The target is enterobactin synthase component D from Thalassovita. Its binding site spans helices, strands and loops, where hydrophobic patches lie among many acidic side chains and a few basic ones.

Target sequence: MNSDLIRQNLVQVFGSKIGIGQADPKSQDHRLMPAEQAAVANAVPKRVGEFAAGRAAARAALCELGLPNVAIPTAPDRSPIWPEGFSGSISHTDTACLAVVTKAQTYRAIGLDIEPYEPLPTEIWDIVLTDAEFDMVKLLPKNLAGIRAKKIFCIKEAAYKAQYPISKILFDFHTLHVRLQENNFVAEFRRTVPPFQIGDTVQGGVFKQDGHIISAAFVPNP

Starting binder, a 65-residue minibinder: MTKKEKKKKKKIAKKLKKLIKYKVKIKGDDVDDVLEEVKEQAKKSGLTEEEFVKLGEKVLWMLLY

Predicted structure:
């Protein structure tokens, strides 16, 4: 994907003090550091390649922030262990792998989701969309409705990833309600997910890049 | 369980299988991560833990073998 355009879009969401990395998830040439290898000890080659690409992208992102050659192990809950003072997120499709990192003081946490640019299958709209989101989406022409539903899905994936390091709680898609204005979103908690209360938000942006939807989310500082 | 409740559970299971397949095949997510994440959707929809495990096994068969 075009690195300058991705940076422009991510800087609009996170500000200029970020590290960004990309890697080819189909490559088998990415090498894992020893502390990273346990996470994929029993994985098939495709999964090993995707995981290694994710760590390569994350390592490149950390290098931009002045921290080269750092191992990024996996916690028991399967999340990345970022170096002290840093937060980040890794996401990939079959064709693209993207990582973003920031200093932990900038945001409480961040989340990233990258997906193919295509409509969300209608069969899962009611699982993903709140009733209010569904009502709004169905007012659009069919081709636009599916893309709007996909944007909401991608936003919820990124927002979930941003909040998870804080709450450690898995929750359903209806826990969040998304308000989207152009490329800017607010994802609002509709029930308590400690330490989050009803009305608390995860914020960010969503954009199209090189046949992908990219959603970038952050939990604001108090 | 009534016939109406069985039909509702079957419809929900079909949608959950579609969601899992979408996240694994289209998004490229790790299947074990997806199954853990979708567990809360299944619980909200009224599936027991045993029913969700059986659903996950069926999806794994269809996706990996």
């Amino acid at each position: 994907m075009n690195s300058d355009l991705i940076r422009q879009n991510l800087v609009q969401v996170f500000g200029s003090k970020i590290g960004i990395g990309q890697a080819d998830p189909k490559s088998q040439d990415h090498r894992l550091m020893p502390a990273e290898q346990a996470a994929v000890a029993n994985a098939v080659p495709k999964r090993v390649g995707e995981f290694a690409a994710g760590r390569a992208a994350a390592r490149a992102a950390l290098c931009e922030l002045g921290l080269p050659n750092v191992a990024i192990p996996t916690a028991p809950d399967r999340s990345p262990i970022w170096p002290e003072g840093f937060s980040g997120s890794i996401s990939h499709t079959d064709t693209a792998c993207l990582a973003v990192v920031t200093k932990a003081q900038t945001y409480r946490a961040i989340g990233l989701d990258i997906e193919p640019y295509e409509p969300l299958p209608t069969e899962i709209w009611d699982i993903v969309l709140t009733d209010a989101e569904f009502d709004m989406v169905k007012l659009l022409p069919k081709n636009l409705a599916g893309i709007r539903a996909k944007k909401i899905f991608c936003i919820k994936e990124a927002a979930y990833k941003a909040q998870y390091p804080i709450s450690k709680i898995l929750f359903d898609f209806h826990t969040l309600h998304v308000r989207l204005q152009e490329n800017n979103f607010v994802a609002e908690f509709r029930r308590t997910v400690p330490p989050f209360q009803i009305g608390d938000t995860v914020q960010g942006g969503v954009f199209k890049q090189d046949g992908h939807i990219i959603s970038a989310a952050f939990v604001p500082n108090p | 369980m009534t016939k109406k409740e069985k039909k509702k559970k079957k419809k929900i299971a079909k949608k959950l299988k579609k969601l899992i397949k979408y996240k694994v095949k289209i998004k490229g997510d790790d299947v074990d991560d997806v199954l853990e994440e979708v567990k809360e959707q299944a619980k909200k929809s009224g599936l027991t833990e045993e029913e969700f495990v059986k659903l996950g096994e069926k999806v794994l068969w269809m996706l990996l073998y």

The binder meets this site with helix 1, helix 2 and the loop between them. All structures and binding outcomes here come from computational prediction, and none is measured. Each design modifies the running best, which is initially the starting binder. Residues belong to the binder unless marked as the target's.

## Design 1

Problem: Glu40 in helix 2 rests against target Leu170. What does Glu40Val do?

Solution: The design ranks better and becomes the running best. Val40 keeps the contact with target Leu170 and adds target Phe171. A small hydrophobic side chain probably suits these nonpolar neighbors better than a carboxylate does.

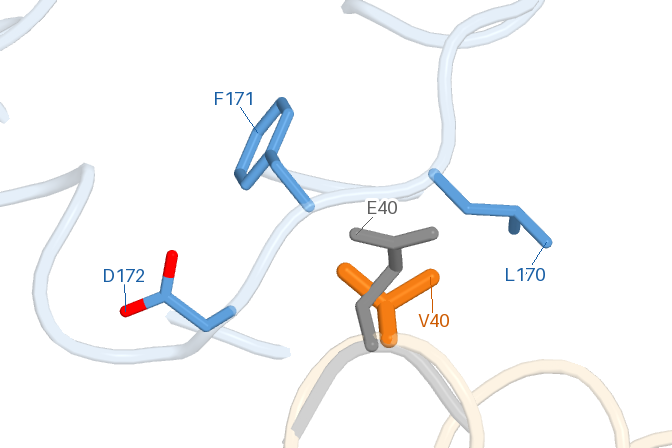
Glu40Val beside target Leu170, Phe171 and Asp172, with the old side chain gray, the new one orange and target residues blue. Here and below, any dashes link polar atoms that lie close in one sampled model; the text follows the consensus of the predictions, so the two can differ.

## Design 2

Problem: In helix 2, Asp32 grazes target Arg78, Glu37 lies near the like-charged target Glu157, and Gln41 touches target Ile127 while hydrogen bonding to the backbone of target Phe173. How does Asp32Glu + Glu37Gln + Gln41Glu fare?

Solution: Predicted affinity is higher, and all three changes carry forward. Glu32 still grazes target Arg78, and Gln37 brushes target Tyr160. Glu41 keeps the old contacts and, like Val40, now meets target Asp172. Relieving repulsion at position 37 may outweigh the new pairing of acids at 41, but the effects cannot be separated.

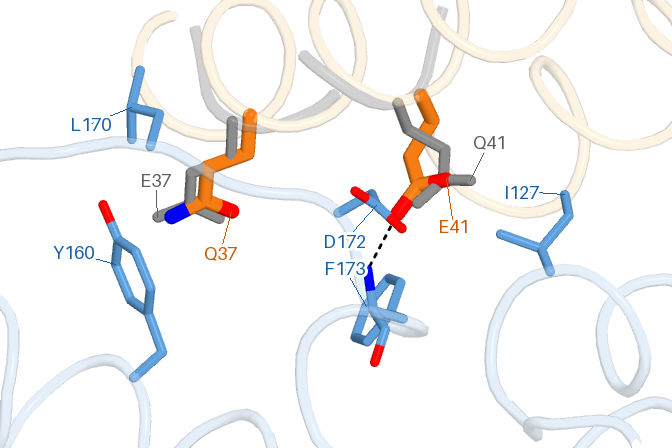
Gln41Glu and Glu37Gln with target Ile127, Tyr160, Leu170, Asp172 and Phe173.

## Design 3

Problem: In helix 1, Lys18 lies against target Pro121, Glu123 and Ile124, and Lys25 skims target Asp94. In helix 2, Gln37 brushes target Tyr160. What follows from Lys18Phe + Lys25Arg + Gln37Ile?

Solution: The design ranks worse and is set aside. Phe18 keeps the same partners, Arg25 has no lasting contact, and Ile37 settles against target Tyr160 and Leu170. These contacts do not explain the decline.

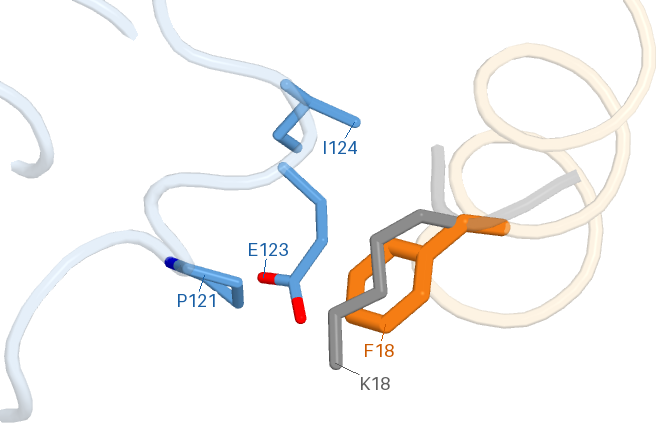
Lys18Phe with target Pro121, Glu123 and Ile124.

## Design 4

Problem: Lys27, at the end of helix 1, forms salt bridges with target Asp113, Glu115 and Glu157 and touches target Phe153. What does Lys27Gly do?

Solution: Predicted affinity is about the same, so the running best stands. Gly27 only grazes target His92, while Tyr22 gains contact with target Ile124, and Ile26 with target Glu115 and Phe153. This packing may compensate, or the salt bridges may barely repay the cost of stripping water from their charges.

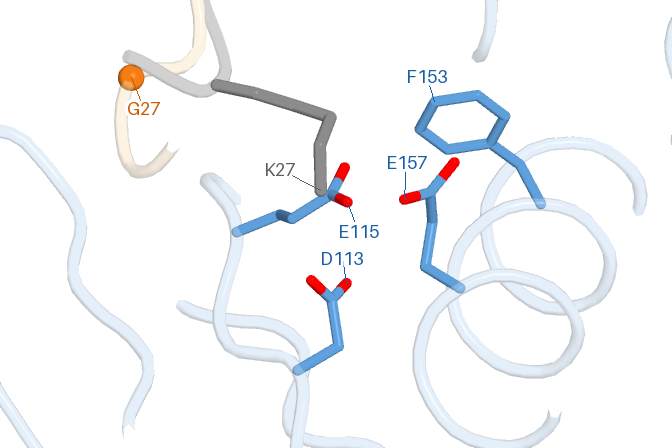
Lys27Gly with target Asp113, Glu115, Phe153 and Glu157.

## Design 5

Problem: Ile26 in helix 1 sits on target Pro116, and Lys27 bridges to target Asp113, Glu115 and Glu157. How does Ile26Val + Lys27Ser compare?

Solution: The pair is favored by the calculation and joins the running best. Val26 stays on target Pro116, and Ser27 hydrogen bonds to target Glu115. The Gly28 backbone gains a hydrogen bond to target His92, and Tyr22 gains packing against target Ile124 and Lys150. Smaller side chains may let this end of the helix seat more closely, though neither change earns the credit alone.

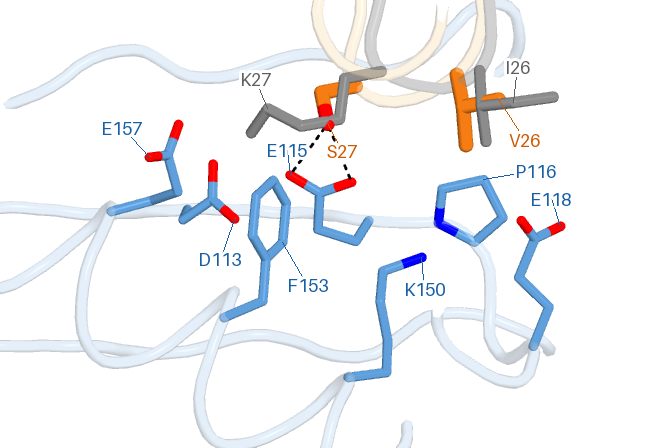
Lys27Ser and Ile26Val with target Asp113, Glu115, Pro116, Lys150 and Glu157.

## Design 6

Problem: Glu41 touches target Ile127 and the like-charged target Asp172, and hydrogen bonds to the backbone of target Phe173. What is the effect of Glu41Ile?

Solution: The change is expected to hurt and is dropped. Ile41 lies against all three residues but cannot make the hydrogen bond, which may matter more than relief from repulsion. Ser27 also loses its bond to target Glu115.

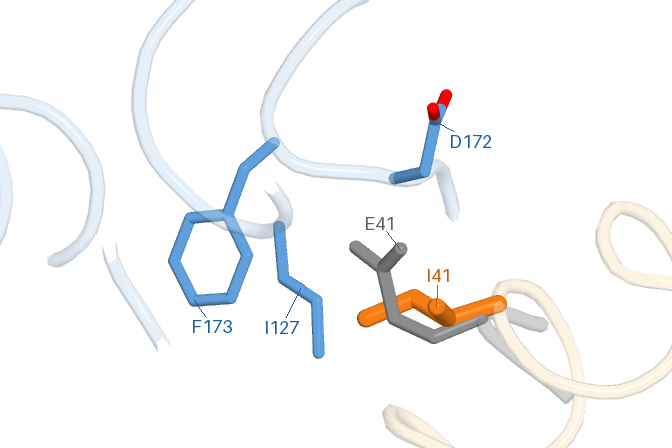
Glu41Ile with target Ile127, Asp172 and Phe173.

## Design 7

Problem: Asp30 in the loop forms a salt bridge with target Arg47, while Gln37 lightly touches target Tyr160 and Leu170. How does Asp30Leu + Gln37Ile fare?

Solution: It ranks far worse and is not kept. The binder cannot be placed reliably, so its new contacts are unknown. Leucine cannot form the salt bridge, which may contribute, but either change could be responsible.

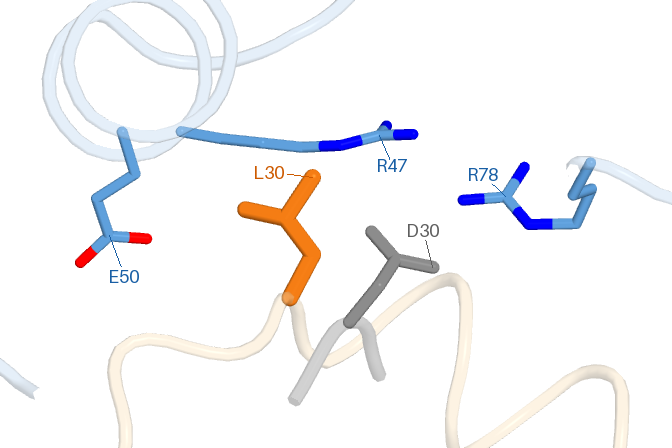
Asp30Leu, laid onto the earlier design's pose, with target Arg47, Glu50 and Arg78.

## Design 8

Problem: Ile12 in helix 1 makes no consistent contact with the target. What does Ile12Met do?

Solution: Predicted affinity is far lower, and Ile12 stays. No dependable bound arrangement emerges, so contacts offer no explanation. Isoleucine might support the binder's own fold in a way that flexible methionine does not.

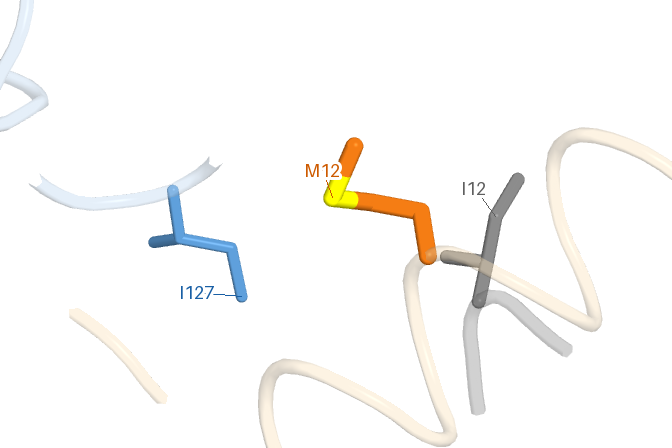
Ile12Met with target Ile127.

## Design 9

Problem: Ile12 lacks a regular target partner, and Gln37 skims target Tyr160 and Leu170. What comes of Ile12Met + Gln37Ile?

Solution: The pair is strongly disfavored by the calculation and is discarded. Neither new residue holds a target contact, and the binder shifts. Lys18 leaves target Pro121 and Ile124, while Leu19 reaches target Phe153 and Lys23 bridges to target Asp113. The changes may act indirectly, through how the helices sit.

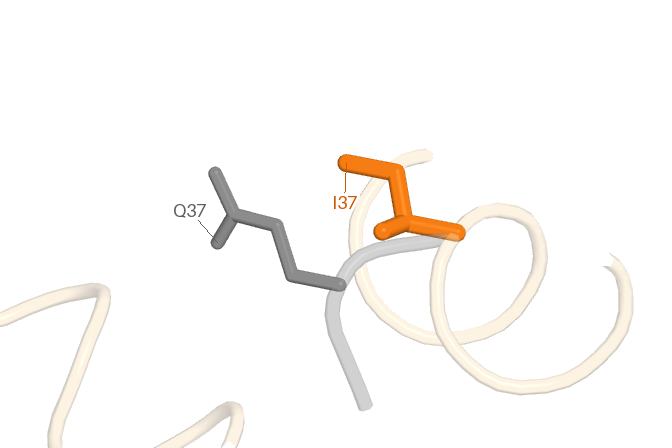
Gln37Ile, with the old binder laid onto the new pose and no target residue near enough to draw.

## Design 10

Problem: Lys44 in helix 2 forms a salt bridge with target Asp172 and a hydrogen bond with target His174. Gln37 grazes target Tyr160 and Leu170, and Val53 in helix 3 has no lasting target contact. How does Gln37Ile + Lys44Ser + Val53Ala compare?

Solution: It is predicted to bind worse, leaving the running best in place. Ser44 hydrogen bonds to target Asp172, but the salt bridge and the bond to target His174 are gone. Contacts at 37 and 53 are unchanged. The lost charge pairing may contribute, though it is not tested alone.

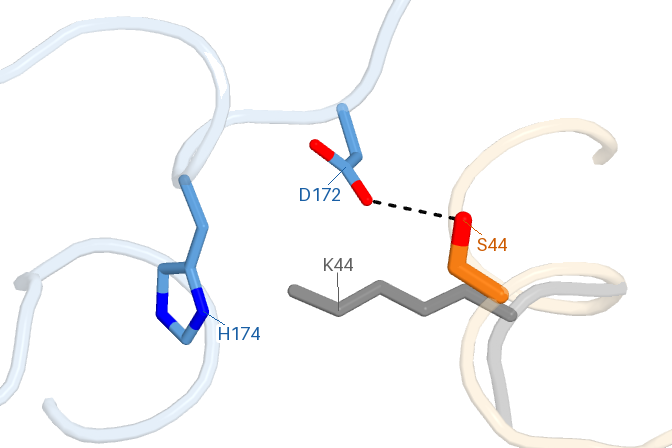
Lys44Ser with target Asp172 and His174.

## Design 11

Problem: Lys21 in helix 1 has no regular target partner, while Glu41 meets target Ile127, Asp172 and the Phe173 backbone. What does Lys21Val + Glu41Ile do?

Solution: This design ranks worse and is dropped. Val21 finds no partner either, and Ile41 again trades the hydrogen bond for packing. The resemblance to design 6 suggests that position 41 is the cause.

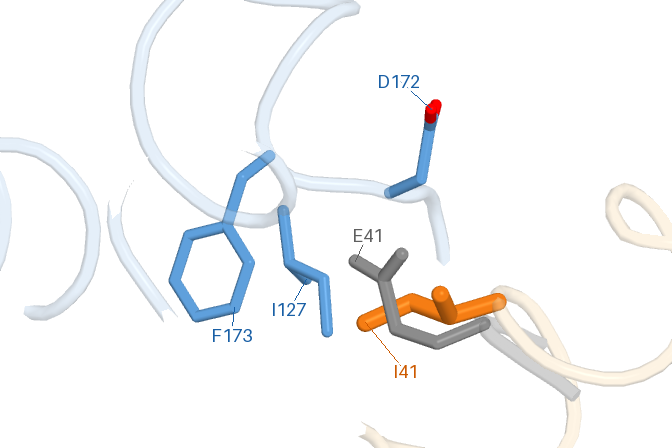
Glu41Ile beside target Ile127, Asp172 and Phe173.

## Design 12

Problem: Lys23 in helix 1 forms a salt bridge with target Glu157, and Val40 nestles against target Leu170, Phe171 and Asp172. What follows from Lys23His + Val40Tyr?

Solution: The design is predicted to bind far worse, and neither change is kept. Its placement is too uncertain to read contacts from. Histidine, shorter and mostly neutral, may lose the salt bridge, and tyrosine may be too bulky for the patch that valine fits.

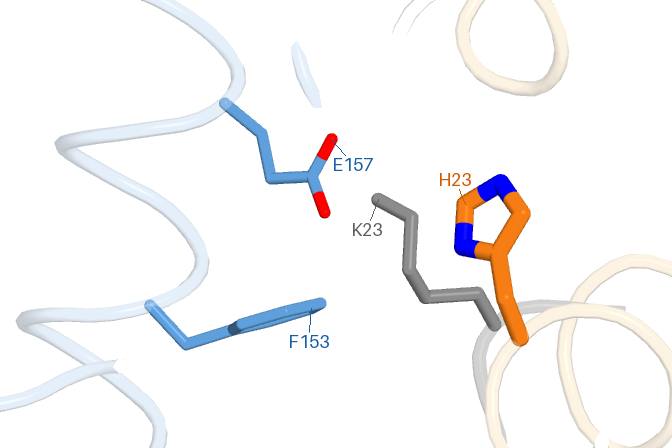
Lys23His with target Phe153 and Glu157.

## Design 13

Problem: Lys18 lies along target Pro121, Glu123 and Ile124. What does Lys18Phe do alone?

Solution: It is expected to hurt greatly, so Lys18 remains. There is no trustworthy model of this complex. Lysine plausibly suits the mixed surface, offering a flexible hydrocarbon stem to the nonpolar residues and a positive tip near the acid.

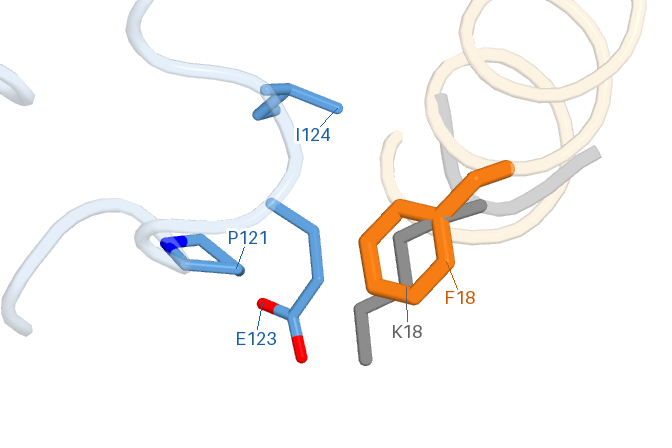
Lys18Phe beside target Pro121, Glu123 and Ile124.

## Design 14

Problem: Tyr22 in helix 1 sits among target Leu120, Pro121, Ile124 and Phe153 and hydrogen bonds to target Glu118 and Lys150. How does Tyr22Gln fare?

Solution: Predicted affinity is far lower, and the tyrosine is retained. The calculation finds no reliable position for the binder. Glutamine can form hydrogen bonds, but it probably cannot replace the broad ring in this hydrophobic patch.

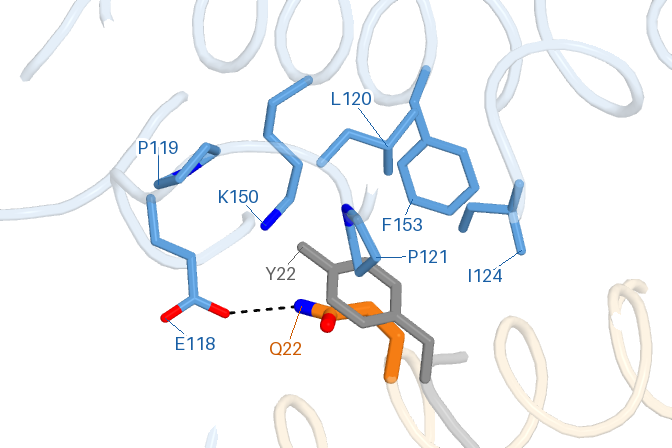
Tyr22Gln with target Glu118, Leu120, Pro121, Ile124, Lys150 and Phe153.

## Design 15

Problem: Ile12 has no consistent target contact, Lys18 covers target Pro121, Glu123 and Ile124, and Asp30 pairs with target Arg47. What comes of Ile12Met + Lys18Phe + Asp30Leu?

Solution: The combination ranks far worse and is set aside. The binder shifts, with Met12 reaching target Ile127, Phe18 keeping the old partners, and Leu30 only brushing target Val44 and Lys46. The salt bridge to target Arg47 disappears, as do those from Glu32 and Asp33 to target Arg78. These losses may matter, but the first two changes are each strongly disfavored even alone.

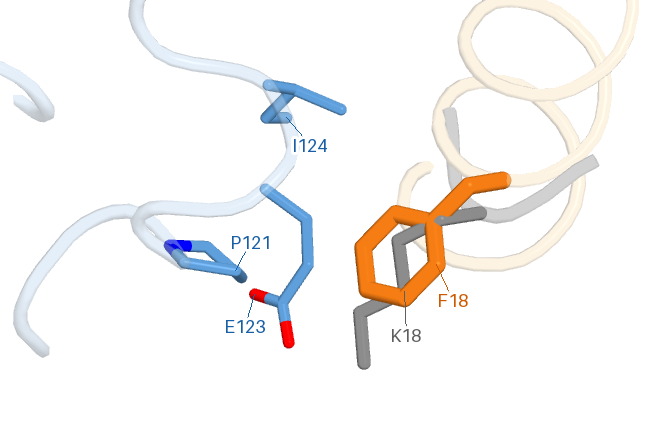
Lys18Phe shown against target Pro121, Glu123 and Ile124.

## Design 16

Problem: In helix 1, Lys15 forms a salt bridge with target Asp126 and Leu16 grazes target Ile127. In the loop, Asp30 pairs with target Arg47. What does Lys15Arg + Leu16Gln + Asp30Ala do?

Solution: The calculation strongly disfavors it, and the running best stands. The bound geometry is uncertain. Arginine preserves the charge, but alanine removes one and glutamine may disturb the binder's hydrophobic packing, so no single cause can be assigned.

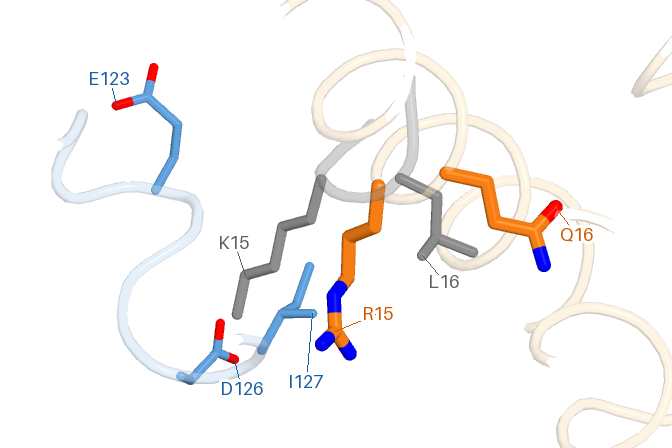
Lys15Arg and Leu16Gln with target Glu123, Asp126 and Ile127.

## Design 17

Problem: The backbone of loop residue Gly28 hydrogen bonds to target His92, and Glu41 meets target Ile127, Asp172 and the Phe173 backbone. How does Gly28Pro + Glu41Gln compare?

Solution: Predicted affinity is lower, so neither change carries forward. Both positions keep their hydrogen bonds, Pro28 presses against target His92 and Thr93, and Gln41 no longer touches target Asp172. However, Ser27 exchanges its bond to target Glu115 for one to the target His92 backbone, and Tyr22 loses packing against target Lys150. Proline may reshape the loop, although its effect is not isolated.

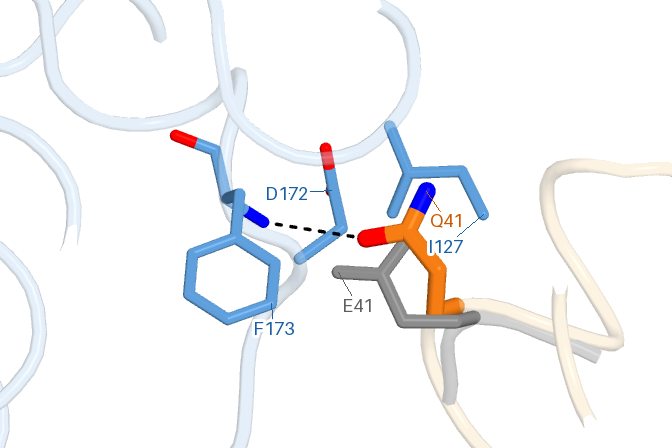
Glu41Gln with target Ile127, Asp172 and Phe173.

## Design 18

Problem: Gln37 makes only glancing contact with target Tyr160 and Leu170. What does Gln37Ile do alone?

Solution: It ranks far worse and is not adopted. Ile37 just reaches target Leu170. Tyr22 gains packing against target Glu118 but loses it against target Lys150, Ser27 loses its bond to target Glu115, and Glu32 no longer rests on target Arg78. A branched nonpolar residue here may unsettle the wider interface. Every design containing it is disfavored, though designs 3 and 10 fall less far, so the effects do not simply add.

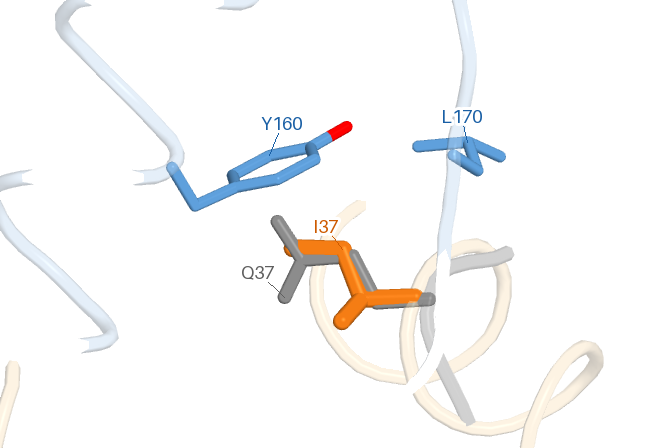
Gln37Ile with target Tyr160 and Leu170.

## The overall best

Design 5 is the overall best, carrying Ile26Val + Lys27Ser + Asp32Glu + Glu37Gln + Glu40Val + Gln41Glu. It ranks far better than the starting binder, and its interface is predicted with confidence.

Final sequence: MTKKEKKKKKKIAKKLKKLIKYKVKVSGDDVEDVLEQVKVEAKKSGLTEEEFVKLGEKVLWMLLY

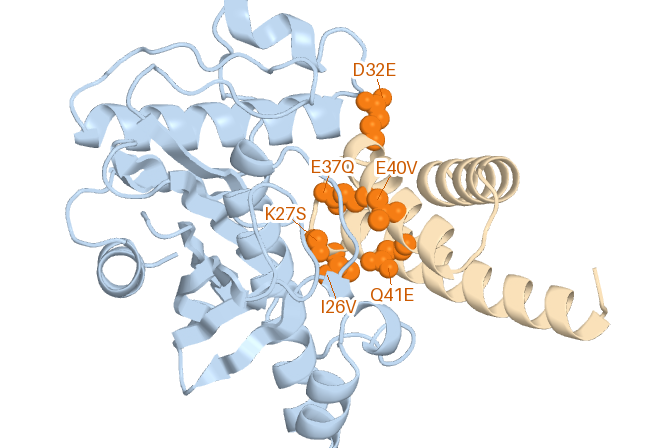
The whole final complex, with the target pale blue, the binder pale orange and side chains that differ from the start as orange spheres.

## What this target wants

Along helix 1, the predictions favor aromatic Tyr22 in the patch around target Ile124 and Phe153, with flexible, positive Lys18 nearby. Small residues are favored together at 26 and 27, where serine bonds to target Glu115. The best design also keeps Leu19 on target Ile124 and Phe173, and Lys15 and Lys23 opposite target acids, though none of these is tested alone.

In the loop and helix 2, the favored arrangement has glycine at 28 and acids at 30, 32 and 33 facing target Arg47 and Arg78. It continues with neutral, polar Gln37, compact Val40 on target Leu170 and Phe171, Glu41 bonding to the target Phe173 backbone, and Lys44 paired with target Asp172. Of these, only positions 37, 40 and 41 are supported by single changes.

The predictions argue against methionine at 12, phenylalanine at 18, glutamine at 22 and isoleucine at 37 or 41. Removing the acid at 30 or putting tyrosine at 40 is suspect on the evidence of combinations only. Replacing a polar residue with a hydrophobic one is favored only at 40, and positions with little or no target contact cannot be assumed free to change.